# Nanobody variants against a MIP18 family-like domain-containing protein

Target, a MIP18 family-like domain-containing protein (possibly one domain of it): MVTKEEVIEVLKSCYDPEIPINIIDLGLVYGIEIKEDRVHIKMTLTAPGCPMGGLIAEDVKRKVEAIKGVKEAEVELVWEPPWTPDRISEDAMRKITE

Starting nanobody: DVQLVESGGGLVQPGGSLRLSCAASGRTFNLPVMGWFRQAPGKEREFIGAILIRWGYVYYALSEKGRFTISRDNSKNTLYLQMNSLRPEDTAVYYCAANERYSLRVKDMAYWGQGTLVTVSS

Folding the sequences together gives this model.
Amino acid sequence: MVTKEEVIEVLKSCYDPEIPINIIDLGLVYGIEIKEDRVHIKMTLTAPGCPMGGLIAEDVKRKVEAIKGVKEAEVELVWEPPWTPDRISEDAMRKITE
Amino acid sequence: DVQLVESGGGLVQPGGSLRLSCAASGRTFNLPVMGWFRQAPGKEREFIGAILIRWGYVYYALSEKGRFTISRDNSKNTLYLQMNSLRPEDTAVYYCAANERYSLRVKDMAYWGQGTLVTVSS
């Protein structure tokens, strides 16, 4: 059975096209729910109406579905609460200053 | 291109304050970051803090202890560094910088000003 930690590690390989920080460290992932072999991911984008939004969602779905034990992943794009840069982890900010 | 000009440096006594200005001109539209760096004699240039312009979000170096404040005046296209409670170890050349990418590493910055000298001494 897939674990939340396994999903998080895969999501750390998904990046924003403008900000060189993965979607976990950017704070774009609002929730991860796992039911047996199905994964539901609730996430947002750095800006509403980003033309890359569909491509990012497809990349996330594909990578999570590649995890051993995952049969299907669903990505839900939400706009509440709106994302702001204060959601970026301190560790991630350090990586782009050092 | 982008041109950055720092001003406001000078001699100040320990415990004093200074406000540095960085006037930006040229192709300044859609610059994602502007920031302040400094270089003390015999040391490497170090990051002080920066603003993510799209959101107006200011990020400070982890070593910063809250004596410095970064702000921006959009109407004048000017970045400020307010420095309070100055100490002799703050003596350095202070640089304004900007980037076309979301990186604040010294080696990655695209534009630099010429610097303004701040000397903290009694």

The site combined the target's C-terminal helical region, from P85 to T97, with loop residues including E18, I19 and W83. The nanobody reached it through CDR2, CDR3 and framework residues F47 and L62. Numbering is sequential along each chain, with no antibody scheme. Every structure and binding outcome here was computed, and nothing was measured.

## Where CDR2 and CDR3 met the target

The first mutant was Y57→F in CDR2, where the tyrosine lay against target P85 and D86. It scored above the start and became the current lead. Phenylalanine kept both contacts, although binder L62 lost touch with target E90. The hydroxyl appeared dispensable, but the contacts did not explain the gain.

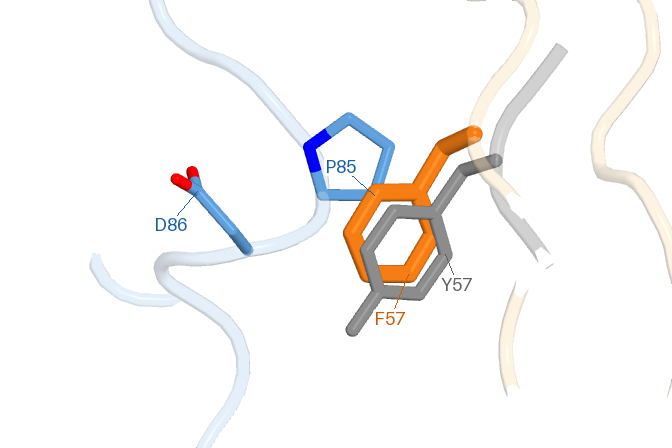
Y57→F beside target P85 and D86, with the old side chain gray, the new one orange and target residues blue. Each close-up shows one of several predicted models, with close polar atoms joined by dashes; the discussion ignores those that don't recur across predictions.

R54→E changed a CDR2 arginine that formed a salt bridge with target E18. The predicted loss was large, and the nanobody could not be placed reliably. Putting a carboxylate near E18 probably turned attraction into repulsion.

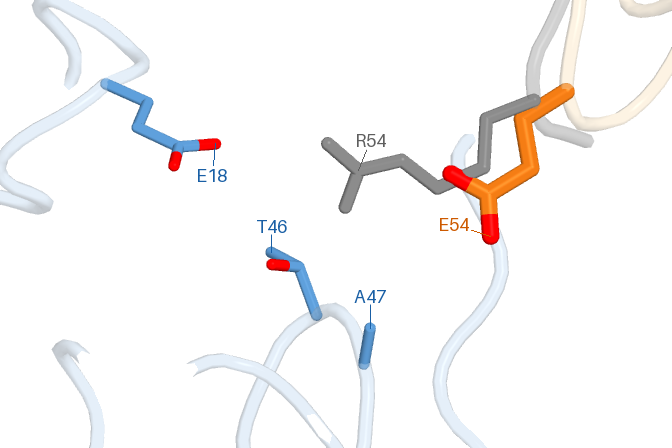
R54→E with target E18, T46 and A47.

In CDR3, Y102→P replaced a ring that rested on target E18 and I19. This mutant scored far below the current lead and gave no dependable complex. Proline lacks the aromatic surface and restricts the backbone, and either could have unsettled the loop.

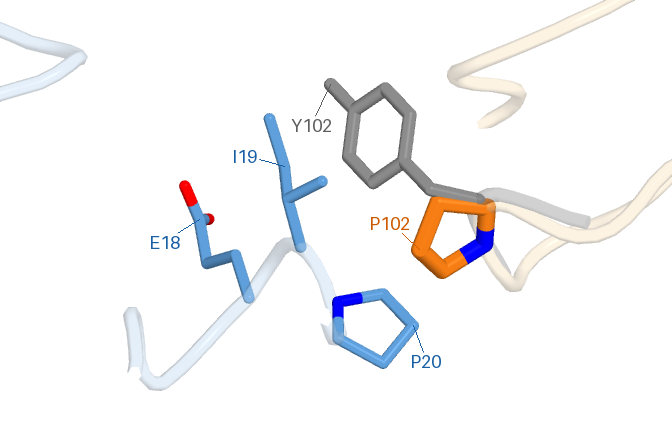
Y102→P overlaid on the earlier pose, with target E18, I19 and P20.

Binder W55, in CDR2, touched target T46, W83 and P85 before the change W55→R. The result was a much poorer predicted binder with an uncertain position. A flexible, charged chain was presumably a bad match for this largely nonpolar patch.

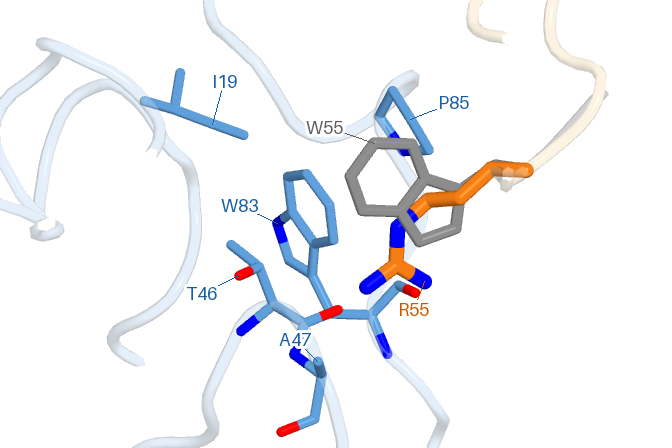
W55→R overlaid on the earlier pose, with target I19, T46, A47, W83 and P85.

## The target's C-terminus and the W83 patch

R105→H altered a CDR3 residue that hydrogen-bonded to the target's K95 backbone, shared a backbone-to-backbone hydrogen bond with I96, and lay along T97 and E98. The change was expected to hurt badly, and no reliable arrangement emerged. Histidine is shorter and mostly neutral, so it probably could not reproduce arginine's interactions.

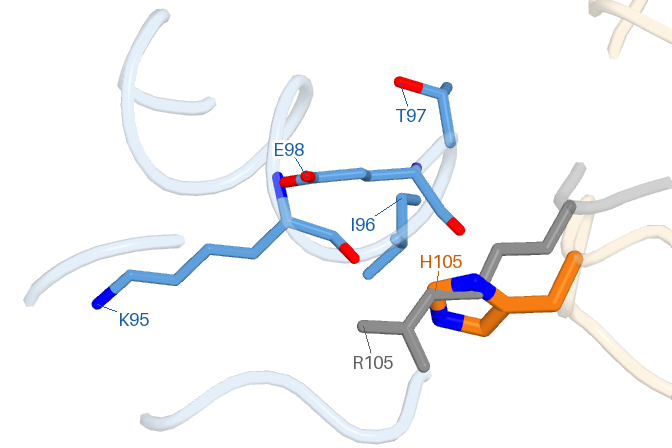
R105→H with target K95, I96, T97 and E98.

R105→I put a branched hydrocarbon in place of the same arginine along target K95 to E98. It scored far below the current lead, with no trustworthy placement. Isoleucine's side chain cannot donate a hydrogen bond, which may have cost the link to K95.

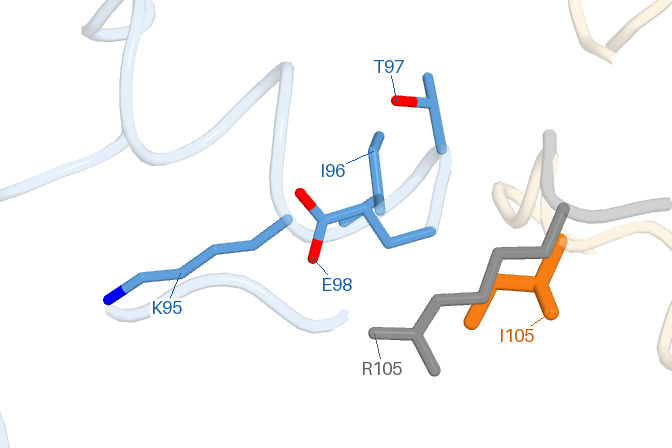
R105→I beside target K95 through E98.

Back in CDR2, W55→V exchanged the indole on target T46, W83 and P85 for a small nonpolar group. A large predicted loss followed, leaving the binding geometry unresolved. Hydrophobicity alone seemed insufficient without the ring's breadth.

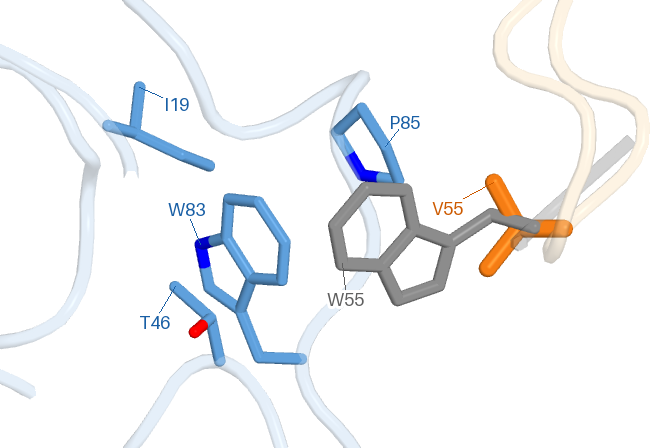
W55→V overlaid on the earlier pose, with target I19, T46, W83 and P85.

With R105→N, an amide replaced the arginine that ran beside target K95 to E98. This was a far poorer predicted binder and had no convincing pose. Asparagine can donate hydrogen bonds, so arginine's length, its charge or both probably mattered.

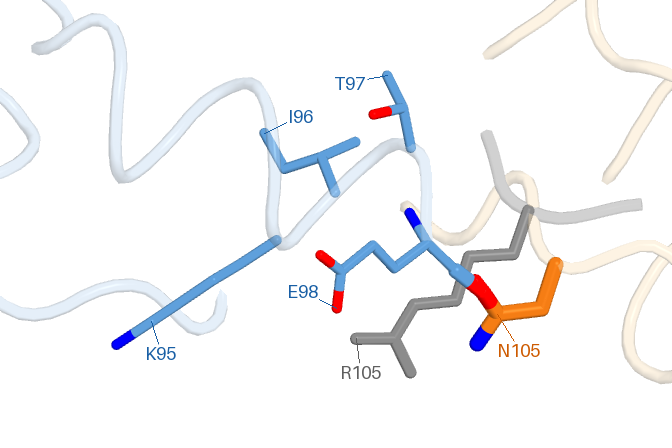
R105→N near target K95 through E98.

## Around the target's E18 loop and E90 helix

S103→V changed a CDR3 serine that only grazed target I96. It brought a predicted gain and joined F57 in the current lead. Valine settled against target P20, while binder Y59 added packing against target E90. A small nonpolar side chain likely suited the proline ring better than a hydroxyl did.

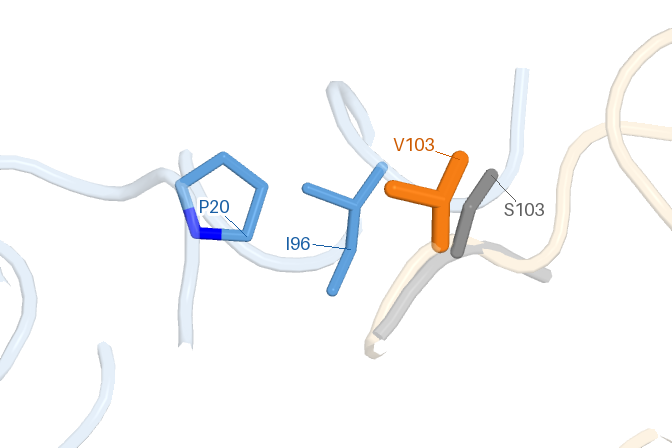
S103→V with target P20 and I96.

In CDR2, Y59→L replaced a tyrosine that hydrogen-bonded to target E90 and leaned on E90, M93 and T97. The mutant scored far below the current lead. Leucine retained only the M93 contact, apparently lacking both the reach and the polar tip that this surface favored.

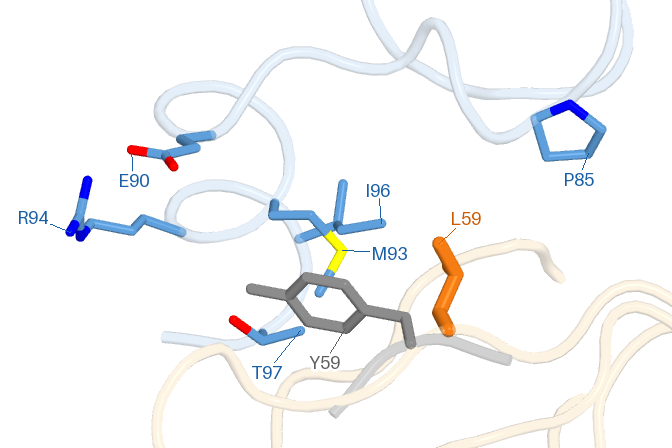
Y59→L with target P85, E90, M93, R94, I96 and T97.

R54→N revisited the CDR2 arginine, which in the current lead rested on target A47. The change was expected to hurt. Asparagine made no consistent target contact, and binder Y102 lost its packing with target E18. A long, positive side chain may have helped near that acidic residue even without a persistent salt bridge.

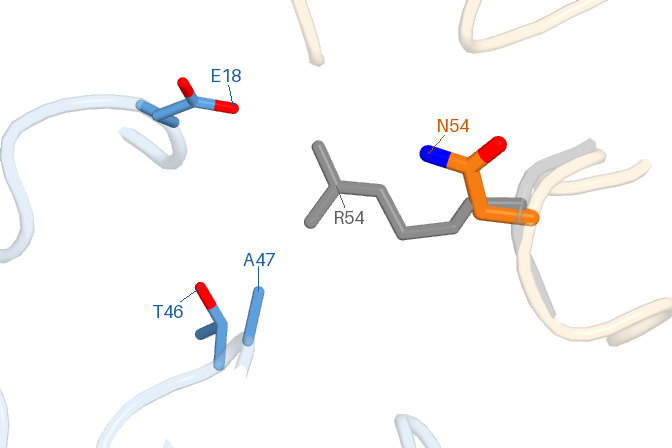
R54→N with target E18, T46 and A47.

Y59→R swapped the ring spanning target E90, M93 and T97 for a cation. The outcome was a predicted loss, though milder than with leucine. Arginine formed a salt bridge with E90 and kept M93, but gave up T97. The charge pair probably compensated only partly for the ring's packing.

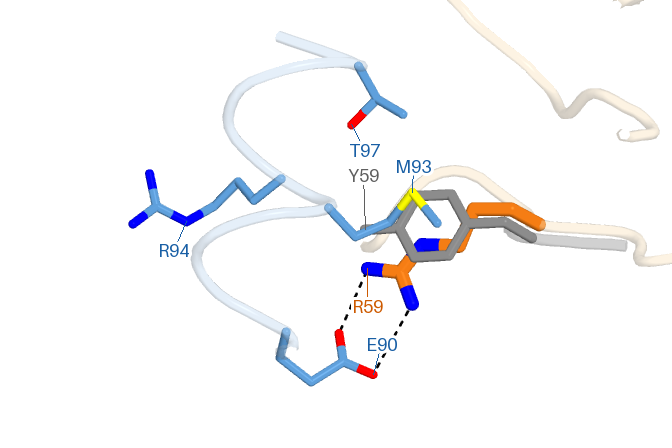
Y59→R with target E90, M93, R94 and T97.

Y102→F removed the hydroxyl from the CDR3 ring on target E18 and I19. It scored below the current lead. Both contacts survived, but binder Y59 no longer packed against target E90. The hydroxyl may have influenced how the nanobody sat, although no hydrogen bond to the target accounted for this.

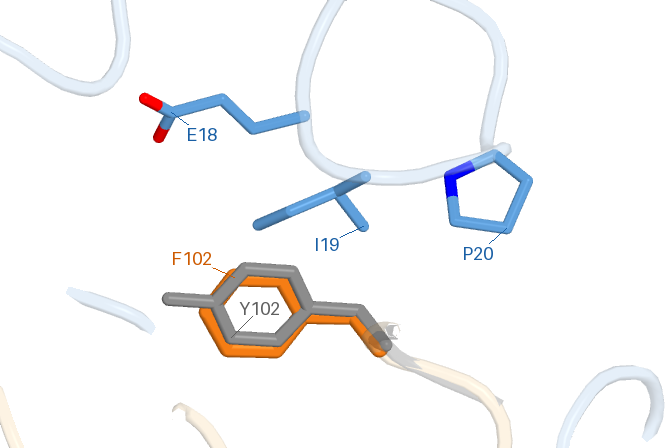
Y102→F with target E18, I19 and P20.

Y102→K placed a positive charge where that tyrosine met target E18 and I19. The predicted loss was severe, and the complex could not be modelled with confidence. Any attraction to E18 apparently failed to make up for the missing ring.

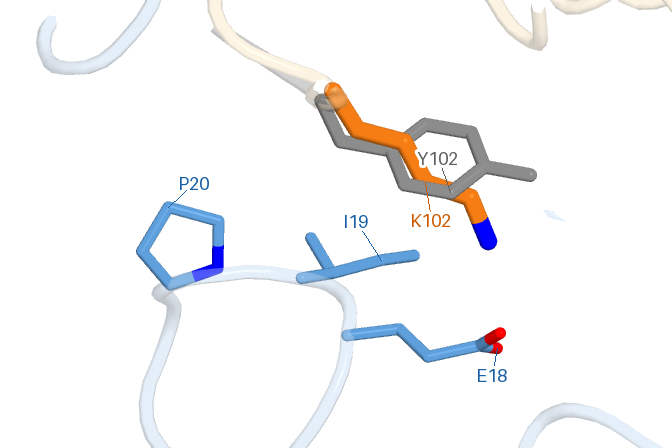
Y102→K overlaid on the earlier pose, with target E18, I19 and P20.

## CDR3 along target I96, and CDR2 over P85

L104→A shortened a CDR3 residue that touched target T97 and shared a backbone hydrogen bond with I96. This was a better predicted binder and became the current lead, retaining F57 and V103. Alanine kept the hydrogen bond and dropped the T97 contact, while binder R105 gained packing against I96. Less bulk may have let the loop sit more snugly.

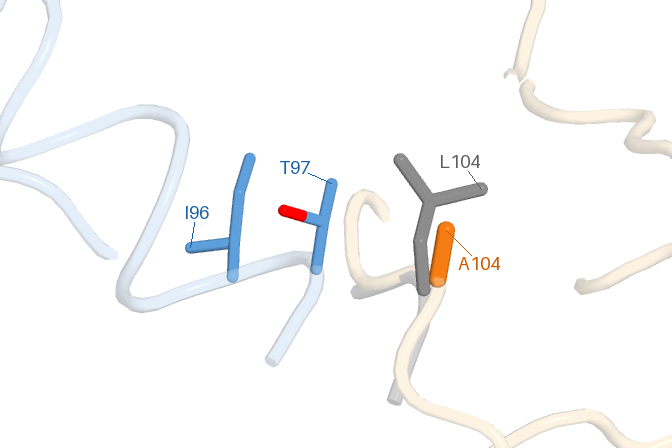
L104→A with target I96 and T97.

V103→I added a carbon to a side chain that by then only brushed target P20 and I96. Predicted binding was essentially unchanged, so valine stayed. Isoleucine made fuller contact with P20, which suggested that extra packing there had little more to offer.

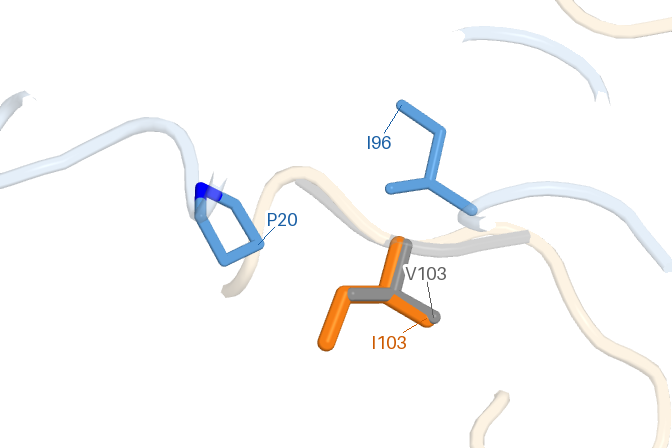
V103→I with target P20 and I96.

W55→A reduced the CDR2 tryptophan, then lying on target W83 and P85, to a methyl side chain. It scored far below the current lead and lacked a well-defined placement. As with valine, too little surface probably remained to cover the two target rings.

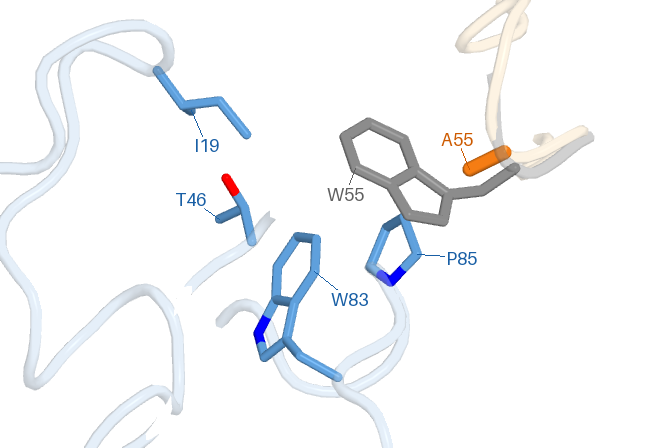
W55→A overlaid on the earlier pose, with target I19, T46, W83 and P85.

W55→Y substituted another aromatic for the indole on target W83 and P85. It was expected to hurt greatly. Tyrosine still touched both residues, so the contacts alone did not explain the drop. Its smaller ring may have covered them less fully.

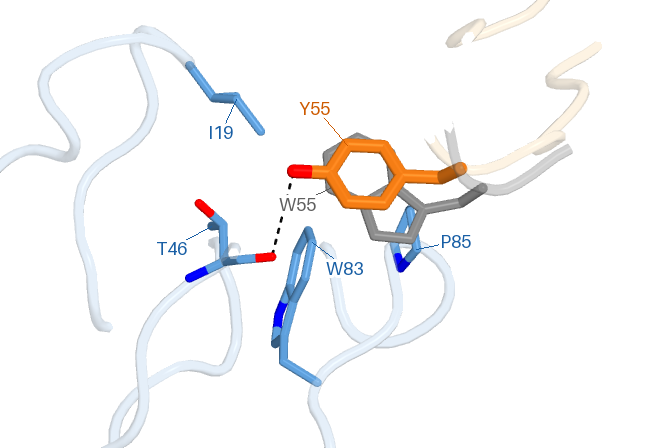
W55→Y with target I19, T46, W83 and P85.

A104→I enlarged the CDR3 alanine, whose only contact was its backbone hydrogen bond with target I96. The mutant was a poorer predicted binder. Isoleucine kept that bond and reached target T97, but binder R105 lost its own backbone bond to I96. As with leucine, bulk here seemed to compromise the neighbor's fit.

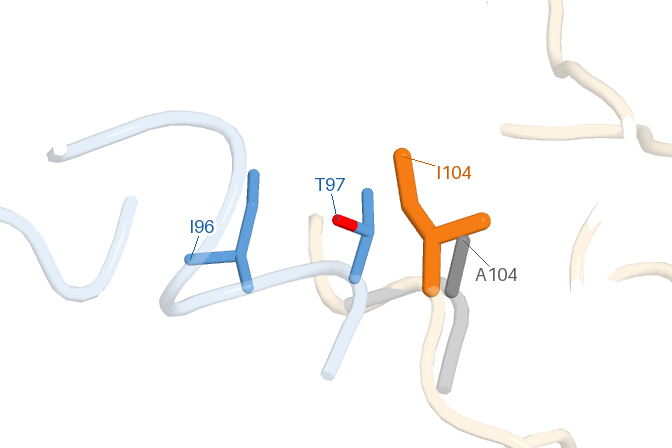
A104→I with target I96 and T97.

## The interface as a whole

The best design carried Y57→F + S103→V + L104→A. It scored far above the start, and its interface was predicted with confidence.

Its sequence: DVQLVESGGGLVQPGGSLRLSCAASGRTFNLPVMGWFRQAPGKEREFIGAILIRWGFVYYALSEKGRFTISRDNSKNTLYLQMNSLRPEDTAVYYCAANERYVARVKDMAYWGQGTLVTVSS

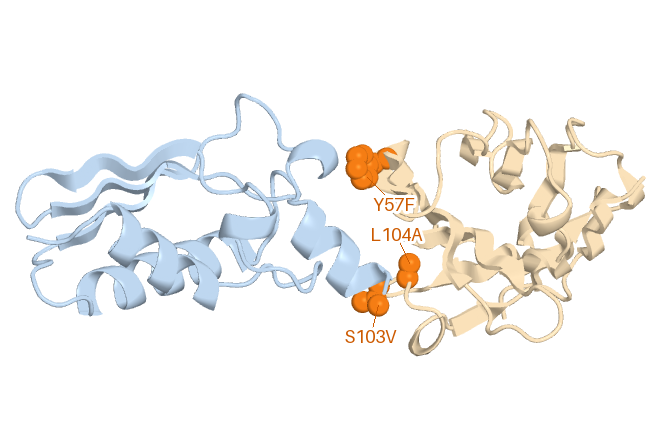
The whole final complex, with the target pale blue, the binder pale orange and side chains that differ from the start as orange spheres.

The predictions favored an interface carried by three binder aromatics and an arginine. Tryptophan at 55 covered target W83 and P85, while tyrosine at 59 combined a hydrogen bond to target E90 with packing across M93 and T97. Tyrosine at 102, hydroxyl included, lay on target E18 and I19, and arginine at 105 held the target backbone at K95 and I96. Every replacement tried at these positions was a predicted loss, even the aromatic ones.

Around that core, the predictions preferred phenylalanine to tyrosine at 57, valine or isoleucine at 103 near target P20, and a small alanine at 104, where the backbone made the contact. They also favored keeping arginine at 54, although it had no steady contact in the best design. They disfavored a negative charge facing target E18, extra bulk at binder position 104, and trading a core aromatic for a charged side chain, even one that formed a salt bridge.